# Mutating a nanobody against a bacterial STAS domain

A helical glutamate, flanked by leucines and a serine, is the most distinctive residue of the site examined here on a bacterial STAS domain-containing protein. The binder is a nanobody (VHH) of 113 residues. All structures and binding outcomes below come from computation, with no experimental measurement behind them.

Target sequence: MIERSADRLNVSGAMVMDNARVLLGEGCAQMTKGDVVFDLSAVAEADSSAVAVMLGWLRHAVRIGAKVSFSGVPAGVLSLAELYGITALLPQA

Starting nanobody: DVQLQASGGGSVQAGGSLRLSCVASQNFTSNNAMGWYRQVPGSQRERVALIFKDKAKYAGSVEGRFTISRDNAKNSIYLQMNNLKPEDSAVYYCRAVKNRIYWGQGTQVTVSS

Computed backbone of the complex, before any changes:
């Protein structure tokens, strides 16, 4: 679930394969031009699809002129990004 | 925060061996990626080896010669470097992923012909 408060998109629950398409769509739909922070501190469970969703949000941000960063990224997600060699592509707030 | 301290560098002749150590100030688990990078002056740091979930990945230029290992009881990783070549000469840095990215200070490895 993604709930917006001002320029923050608060992500909660799971970021897993089963809900990846929905999370991508919700984040993109609620994203606005300018600075946006995806707060992942309430994410309780994540698999490798979380990295794919984050990259999808970043791609959408480029299309609409948003500047996306992430806060509270789970350690497991950050380690998966490191494994894939894409950690530098994930701006952290 | 995590502090990383790398050691074990030195001078060795080609064909020789060295073992690098990196000690972390806090606990980490197999679910925290850790690795070794190296840098030659004038170049960017390049990944040499990574360990994550007890699986290791290596740069092609070091595969078969270098072995990364982890000792969680000592909060440490190691890089066993065998059959060293002059092109392996560089500053070696450890890197760890936890709540953010951490770098250790470098340790110099010099391999002479």
């Amino acid at each position: 679930m993604i709930e917006r408060s001002a320029d923050r998109l608060n992500v909660s629950g799971a970021m897993v394969m089963d809900n990846a398409r929905v999370l991508l769509g919700e984040g993109c739909a609620q994203m606005t031009k300018g600075d946006v922070v995806f707060d992942l501190s309430a994410v309780a469970e994540a698999d490798s699809s979380a990295v794919a969703v984050m990259l999808g949000w970043l791609r959408h941000a480029v299309r609409i002129g948003a500047k996306v960063s992430f806060s509270g990224v789970p350690a497991g997600v950050l380690s998966l990004a490191e494994l894939y060699g894409i950690t530098a592509l994930l701006p952290q707030a | 925060d995590v502090q990383l301290q790398a050691s074990g560098g030195g001078s060795v002749q080609a064909g020789g061996s060295l073992r690098l150590s990196c000690v972390a100030s806090q606990n980490f688990t197999s679910n925290n990626a850790m690795g070794w990078y190296r840098q030659v002056p004038g170049s960017q740091r390049e990944r040499v080896a990574l360990i994550f979930k007890d699986k290791a990945k290596y740069a092609g230029s070091v595969e078969g010669r270098f072995t990364i290992s982890r000792d969680n009881a000592k909060n440490s990783i190691y890089l066993q470097m065998n059959n060293l070549k002059p092109e392996d000469s560089a500053v070696y840095y450890c890197r760890a992923v936890k709540n953010r990215i951490y770098w250790g200070q470098g340790t110099q490895v010099t391999v002479s012909s």

Numbering runs sequentially along each chain and follows no antibody scheme. In the starting model, target Glu82 forms a salt bridge with binder Arg95 and a hydrogen bond with framework Tyr37, while its backbone bonds to framework Arg47. Target Ser79 hydrogen-bonds to the binder backbone at Asn31 and Ala33 in CDR1. From CDR2, Leu50 and Phe52 cover target Leu83, and from CDR3, Val97 and Ile101 rest against target Leu78. Each mutant is built on and compared with the current lead, initially this starting design.

## L50M and F52P

The mutant carrying L50M and F52P scores far below the starting design and is dropped. In CDR2, Leu50 normally lies against target Glu82 and Leu83, and Phe52 against Ser79, Leu80 and Leu83. The mutant cannot be placed reliably on the target. Proline removes the aromatic ring and constrains the backbone, a plausible cause, although the more flexible methionine may contribute.

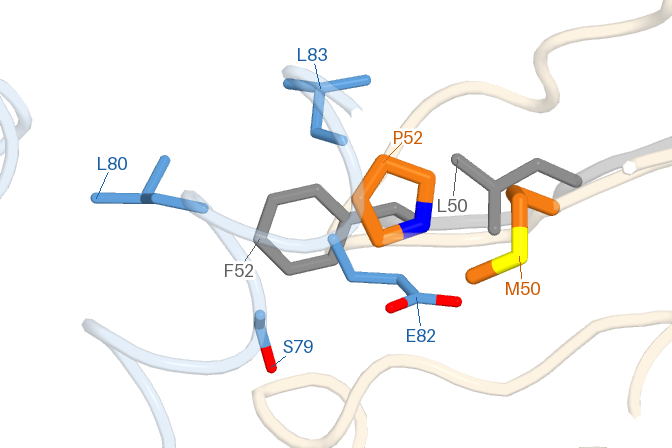
Binder mutations F52P and L50M beside target Ser79, Leu80, Glu82 and Leu83, with old side chains in gray, new ones in orange and target residues in blue. These views use one predicted model apiece and draw its polar contacts as dashes; some don't hold up in repeat predictions, and the text doesn't count them.

## N31D and A56L

N31D with A56L gives a far better predicted binder, which becomes the current lead. Asp31 in CDR1 keeps the backbone hydrogen bond that asparagine makes to target Ser79, and CDR2 position 56 has no stable target contact as alanine or leucine. The neighboring binder Lys55, however, now leans on target Leu83. A shift in CDR2 or the added negative charge could be responsible, but neither mutation is tested alone.

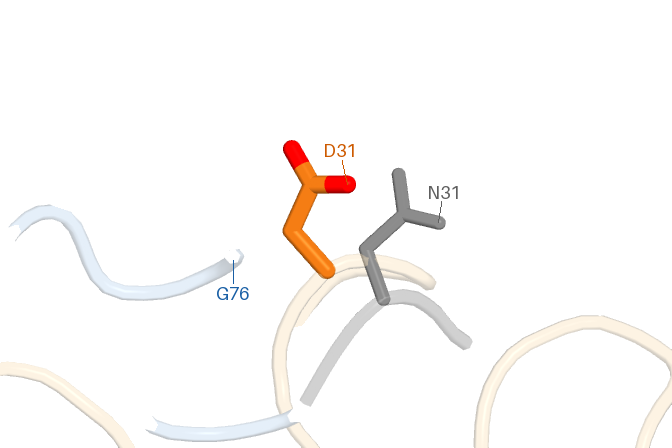
Binder mutation N31D, shown with target Gly76.

## D31T and L50G

Combining D31T and L50G is predicted to impair binding severely, so the lead stands. No dependable complex emerges to compare with the lead, where Asp31 bonds to target Ser79 and Leu50 contacts target Glu82 and Leu83. Glycine removes the leucine side chain entirely and may leave a gap, while threonine removes the charge at position 31.

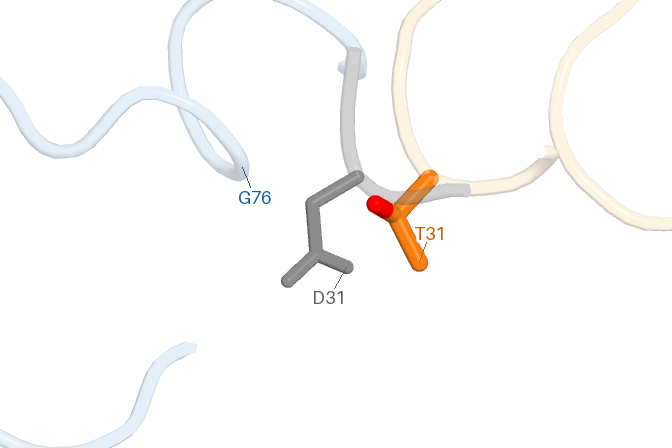
Binder mutation D31T, shown with target Gly76.

## D31L and N32F

With D31L and N32F, predicted affinity is much lower, and neither mutation is kept. In the lead, Asp31 bonds to target Ser79, and Asn32 only grazes target Ala75 and Ser79. The mutant has no trustworthy docked position. Two bulky hydrophobic side chains in place of polar ones may distort this stretch of CDR1 or crowd the target helix.

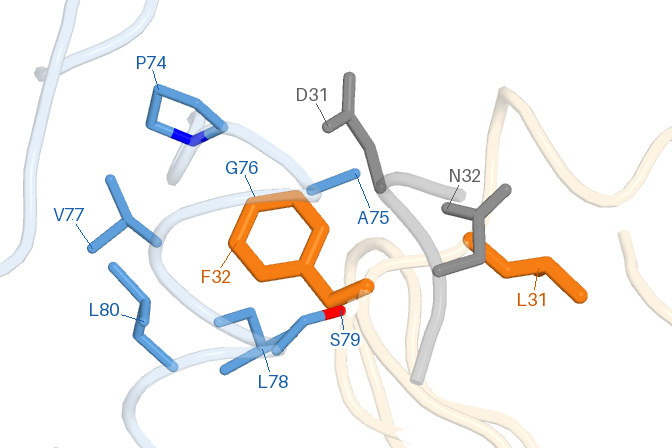
N32F and D31L laid onto the earlier design's pose, with target residues Pro74 through Leu80.

## D31V and R95N

The pair D31V and R95N is strongly disfavored by the calculation and is set aside. The lead's hydrogen bond from Asp31 to target Ser79 and salt bridge from Arg95 to target Glu82 give way to an uncertain binding mode. Asparagine is short and neutral, so it cannot replace that CDR3 ion pair, though valine may share the blame.

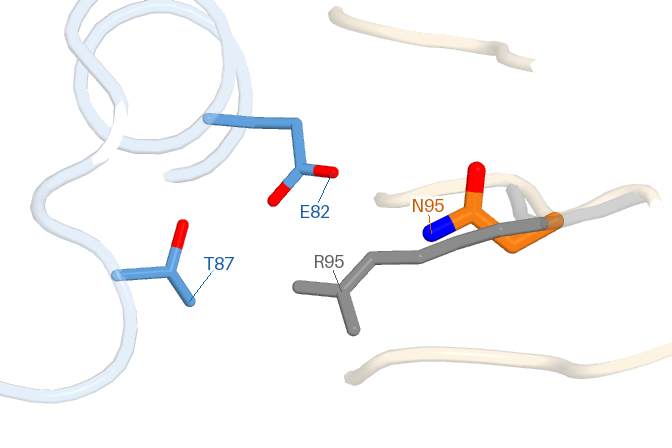
R95N laid onto the earlier design's pose, with target Glu82 and Thr87.

## D31G and F52H

D31G together with F52H yields a poorer predicted binder, leaving the lead in place. Gly31 retains the backbone bond to target Ser79. His52 still meets target Ser79 and Leu80 but lacks the contact that phenylalanine makes with Leu83. A smaller, more polar ring probably suits this leucine surface less well, and glycine may also loosen CDR1.

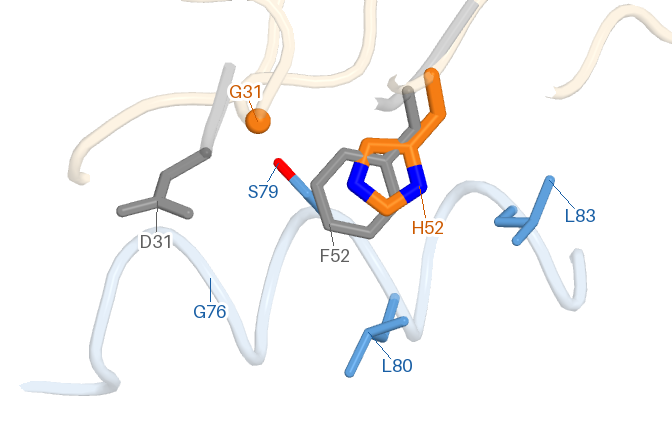
F52H and D31G with target Gly76, Ser79, Leu80 and Leu83.

## D31S and F52I

The D31S and F52I mutant scores far below the current lead and is discarded. Ser31 preserves the backbone bond to target Ser79. Ile52 reaches target Ser79 and Leu83 but gives up Leu80, and binder Lys55 loses its contact with Leu83. Hydrophobicity alone may be insufficient at position 52, where a branched chain cannot reproduce a flat ring, although the loss of Asp31 confounds the comparison.

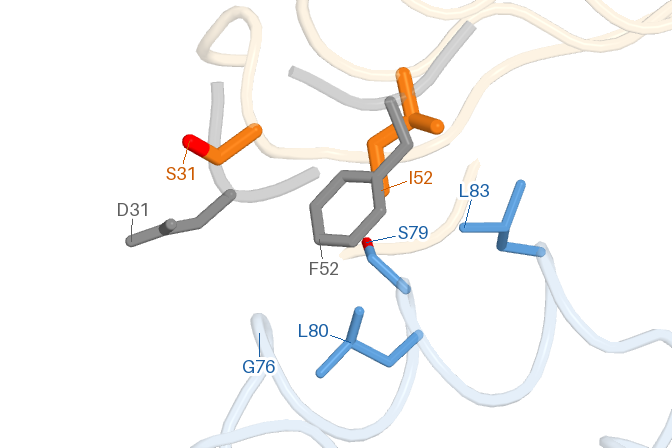
F52I and D31S with target Gly76, Ser79, Leu80 and Leu83.

## D31N and A33F

Introducing D31N and A33F lowers predicted affinity sharply, and the lead is unchanged. Both positions normally bond to target Ser79 through their backbones, and Ala33 also fits against Ser79 and Glu82. The calculation finds no convincing arrangement for the mutant. Because Asn31 is compatible with the starting complex, crowding by phenylalanine in the space of a methyl group is the likelier reason.

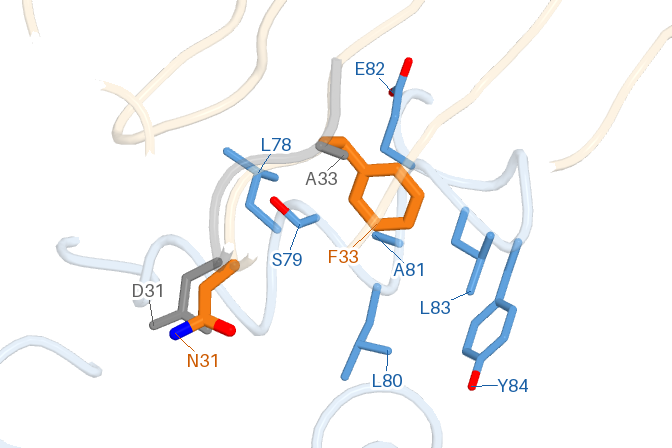
A33F and D31N laid onto the earlier design's pose, with target residues Leu78 through Tyr84.

## F28M and S30D

F28M plus S30D is predicted to improve binding, and both join N31D and A56L in the current lead. Neither CDR1 position makes a persistent target contact before or after mutation, so the contacts do not explain the gain. An indirect effect on loop shape or charge is possible.

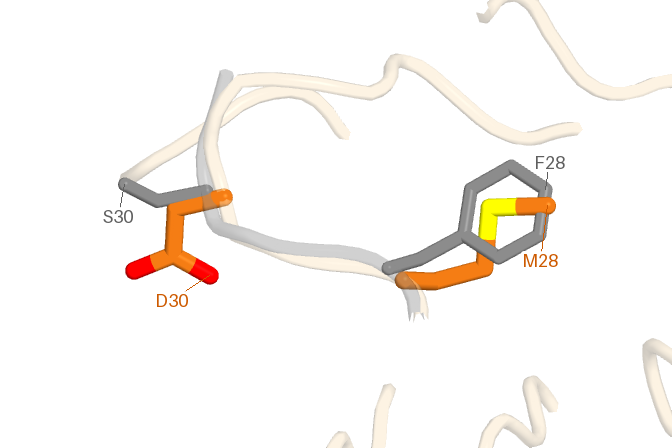
F28M and S30D, with no target residue close enough to be drawn.

## R95K and I101V

The mutant with R95K and I101V is disfavored by the calculation and is not retained. Lys95 keeps the packing and salt bridge that arginine makes with target Glu82. Ile101 rests on target Thr87, whereas the shorter valine only brushes Thr87 and Glu82. Binder Ala33 also loses contact with target Glu82, and binder Phe52 with target Leu83, suggesting that these conservative CDR3 changes alter how the nanobody sits.

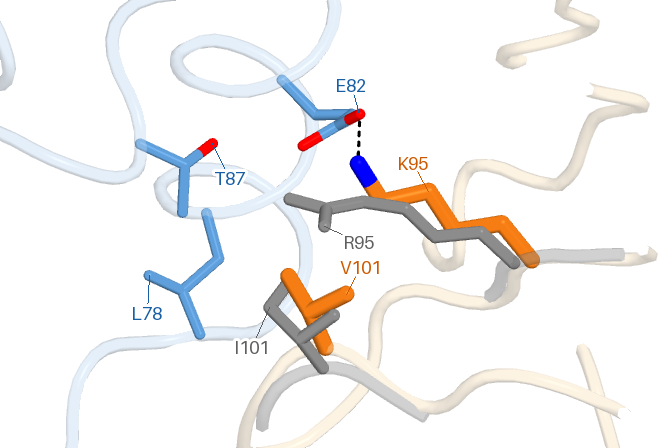
R95K and I101V with target Leu78, Glu82 and Thr87.

## K55E and I101V

K55E paired with I101V scores about level with the current lead, which is kept. Glu55 lies against target Leu83 as lysine does, consistent with a contact made by the aliphatic part of either side chain. Val101 again loosens the contact with target Thr87. Unless K55E offsets a cost, I101V appears tolerable, which points to R95K as the likelier liability in the preceding mutant.

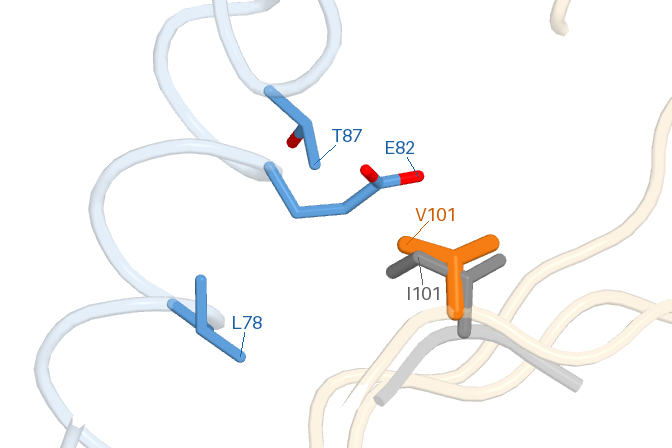
I101V with target Leu78, Glu82 and Thr87.

## D31S and N99E

For D31S with N99E, predicted affinity is lower, and the mutant is dropped. Ser31 maintains the backbone bond to target Ser79, and CDR3 position 99 skims target Leu78 and Gln92 as either residue. These unchanged contacts leave the decline unexplained, although the pair does move a negative charge from CDR1 to CDR3.

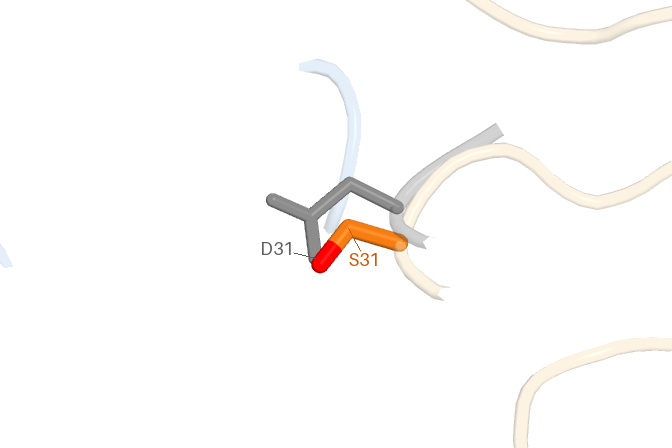
D31S, with no target residue near enough to be drawn.

## V97Y and K98L

V97Y and K98L produce a far poorer predicted binder, and neither is carried forward. In the lead's CDR3, Val97 nestles among target Leu78, Ser79 and Glu82, while Lys98 makes only glancing contact with Ala75 and Leu78. The mutant's placement is unresolved. Tyrosine may be too large for the valine's space, though replacing the charged lysine could also matter.

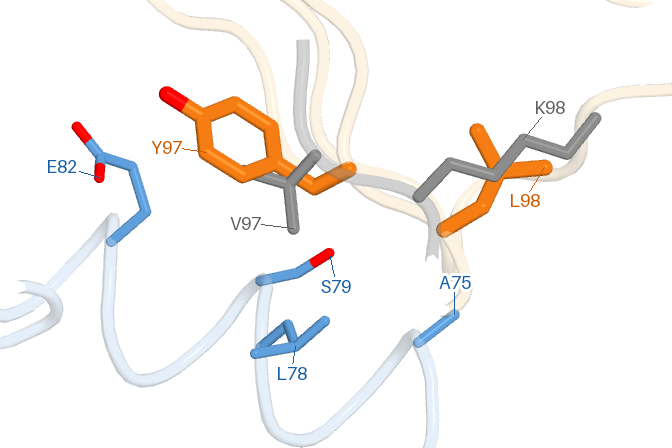
V97Y and K98L with target Ala75, Leu78, Ser79 and Glu82.

## R95N and K98R

R95N combined with K98R scores far below the current lead and is rejected. No reliable complex is obtained, as with the earlier mutant containing R95N. The shared removal of the salt bridge to target Glu82 is a reasonable explanation. Arginine keeps the charge at position 98, but in the lead that position lies at the margin, near target Ala75 and Leu78, and seems poorly placed to compensate.

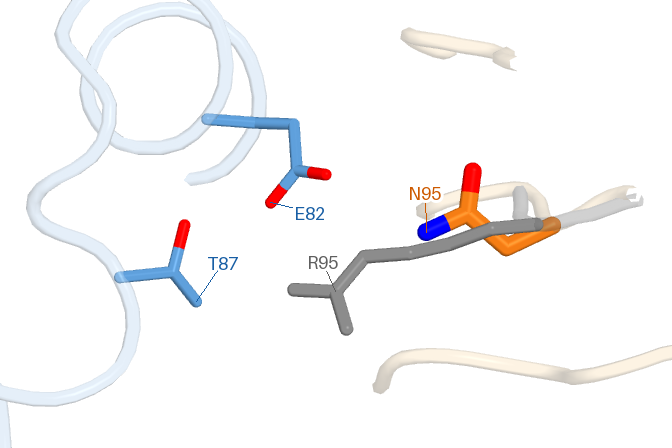
R95N superimposed on the earlier design's pose, with target Glu82 and Thr87.

## F52W and N99S

Together, F52W and N99S are predicted to impair binding greatly, so the lead remains. Trp52 contacts the same target residues as phenylalanine, namely Ser79, Leu80 and Leu83, while Ser99 loses the faint contacts of asparagine with Leu78 and Gln92. These small differences hardly account for so large a decline. The larger ring may fit less comfortably, but its effect is not isolated.

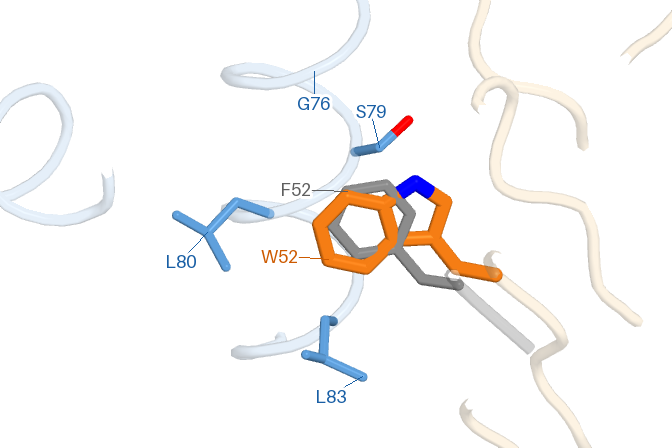
F52W with target Gly76, Ser79, Leu80 and Leu83.

## D31G and K57N

The D31G and K57N mutant is heavily disfavored by the calculation and is not adopted. Gly31 trades the backbone bond to target Ser79 for a marginal contact, and Asn57 in CDR2 loses the packing of lysine against target Leu83. Asparagine may be too short to reach. Since Gly31 keeps its bond in an earlier mutant, that loss seems to depend on the surrounding sequence.

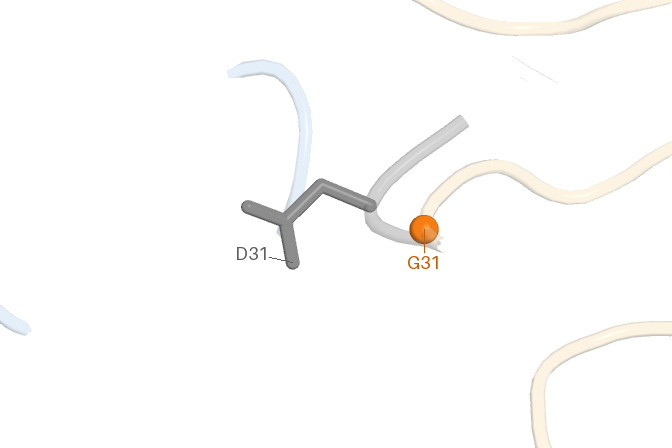
D31G, with no target residue close enough to appear.

## D31N and K55Y

D31N with K55Y scores below the current lead and is set aside. Tyr55 preserves the contact of lysine with target Leu83. Asn31, however, only brushes target Ser79 where aspartate forms a backbone bond, and binder Val97 also loses its packing there. Asn31 does make that bond in the starting design, so the poorer fit may reflect the combination of residues.

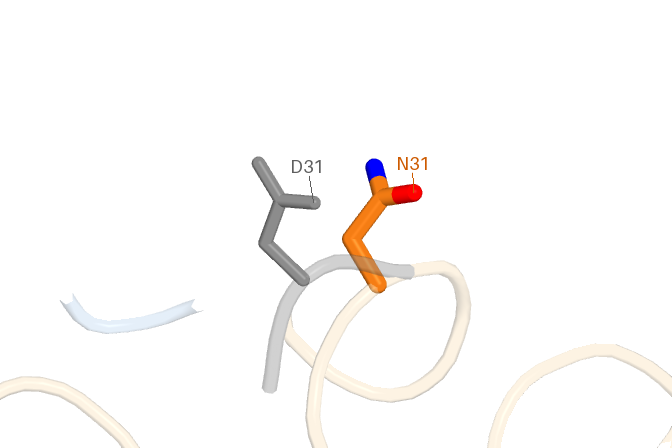
D31N, with no target residue near enough to appear.

## The final design and what the target wants

The best design overall carries F28M, S30D, N31D and A56L. It is a far better predicted binder than the starting nanobody, and its interface is modelled with moderate confidence.

Final nanobody: DVQLQASGGGSVQAGGSLRLSCVASQNMTDDNAMGWYRQVPGSQRERVALIFKDKLKYAGSVEGRFTISRDNAKNSIYLQMNNLKPEDSAVYYCRAVKNRIYWGQGTQVTVSS

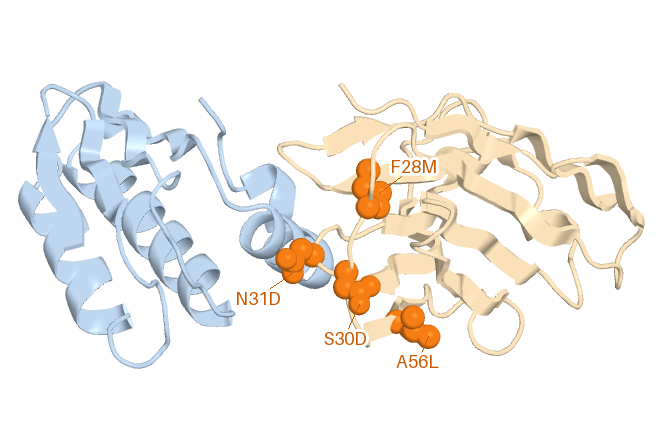
The whole final complex, with the target in pale blue, the binder in pale orange and side chains that differ from the start as orange spheres.

The predictions favor a binder that meets target Glu82 with Arg95, supported by the untested framework residues Tyr37 and Arg47. Around target Ser79, they favor backbone hydrogen bonds from binder positions 31 and 33, with compact side chains at Ala33 and Val97. Target Leu80 and Leu83 are best matched by Phe52, with Leu50 and the long side chains of Lys55 and Lys57 adding cover over Leu83. Ile101 contacts target Thr87, though positions 55 and 101 appear to allow some variation.

The predicted gains leave the central side chains intact and arise around them. Aspartate is the preferred residue at position 31, with the caveat that every replacement comes with a second mutation. With the same caveat, the predictions argue against shortening or neutralizing Arg95, replacing Leu50 or Phe52, shortening Lys57, and placing large aromatic rings at binder positions 32, 33 or 97.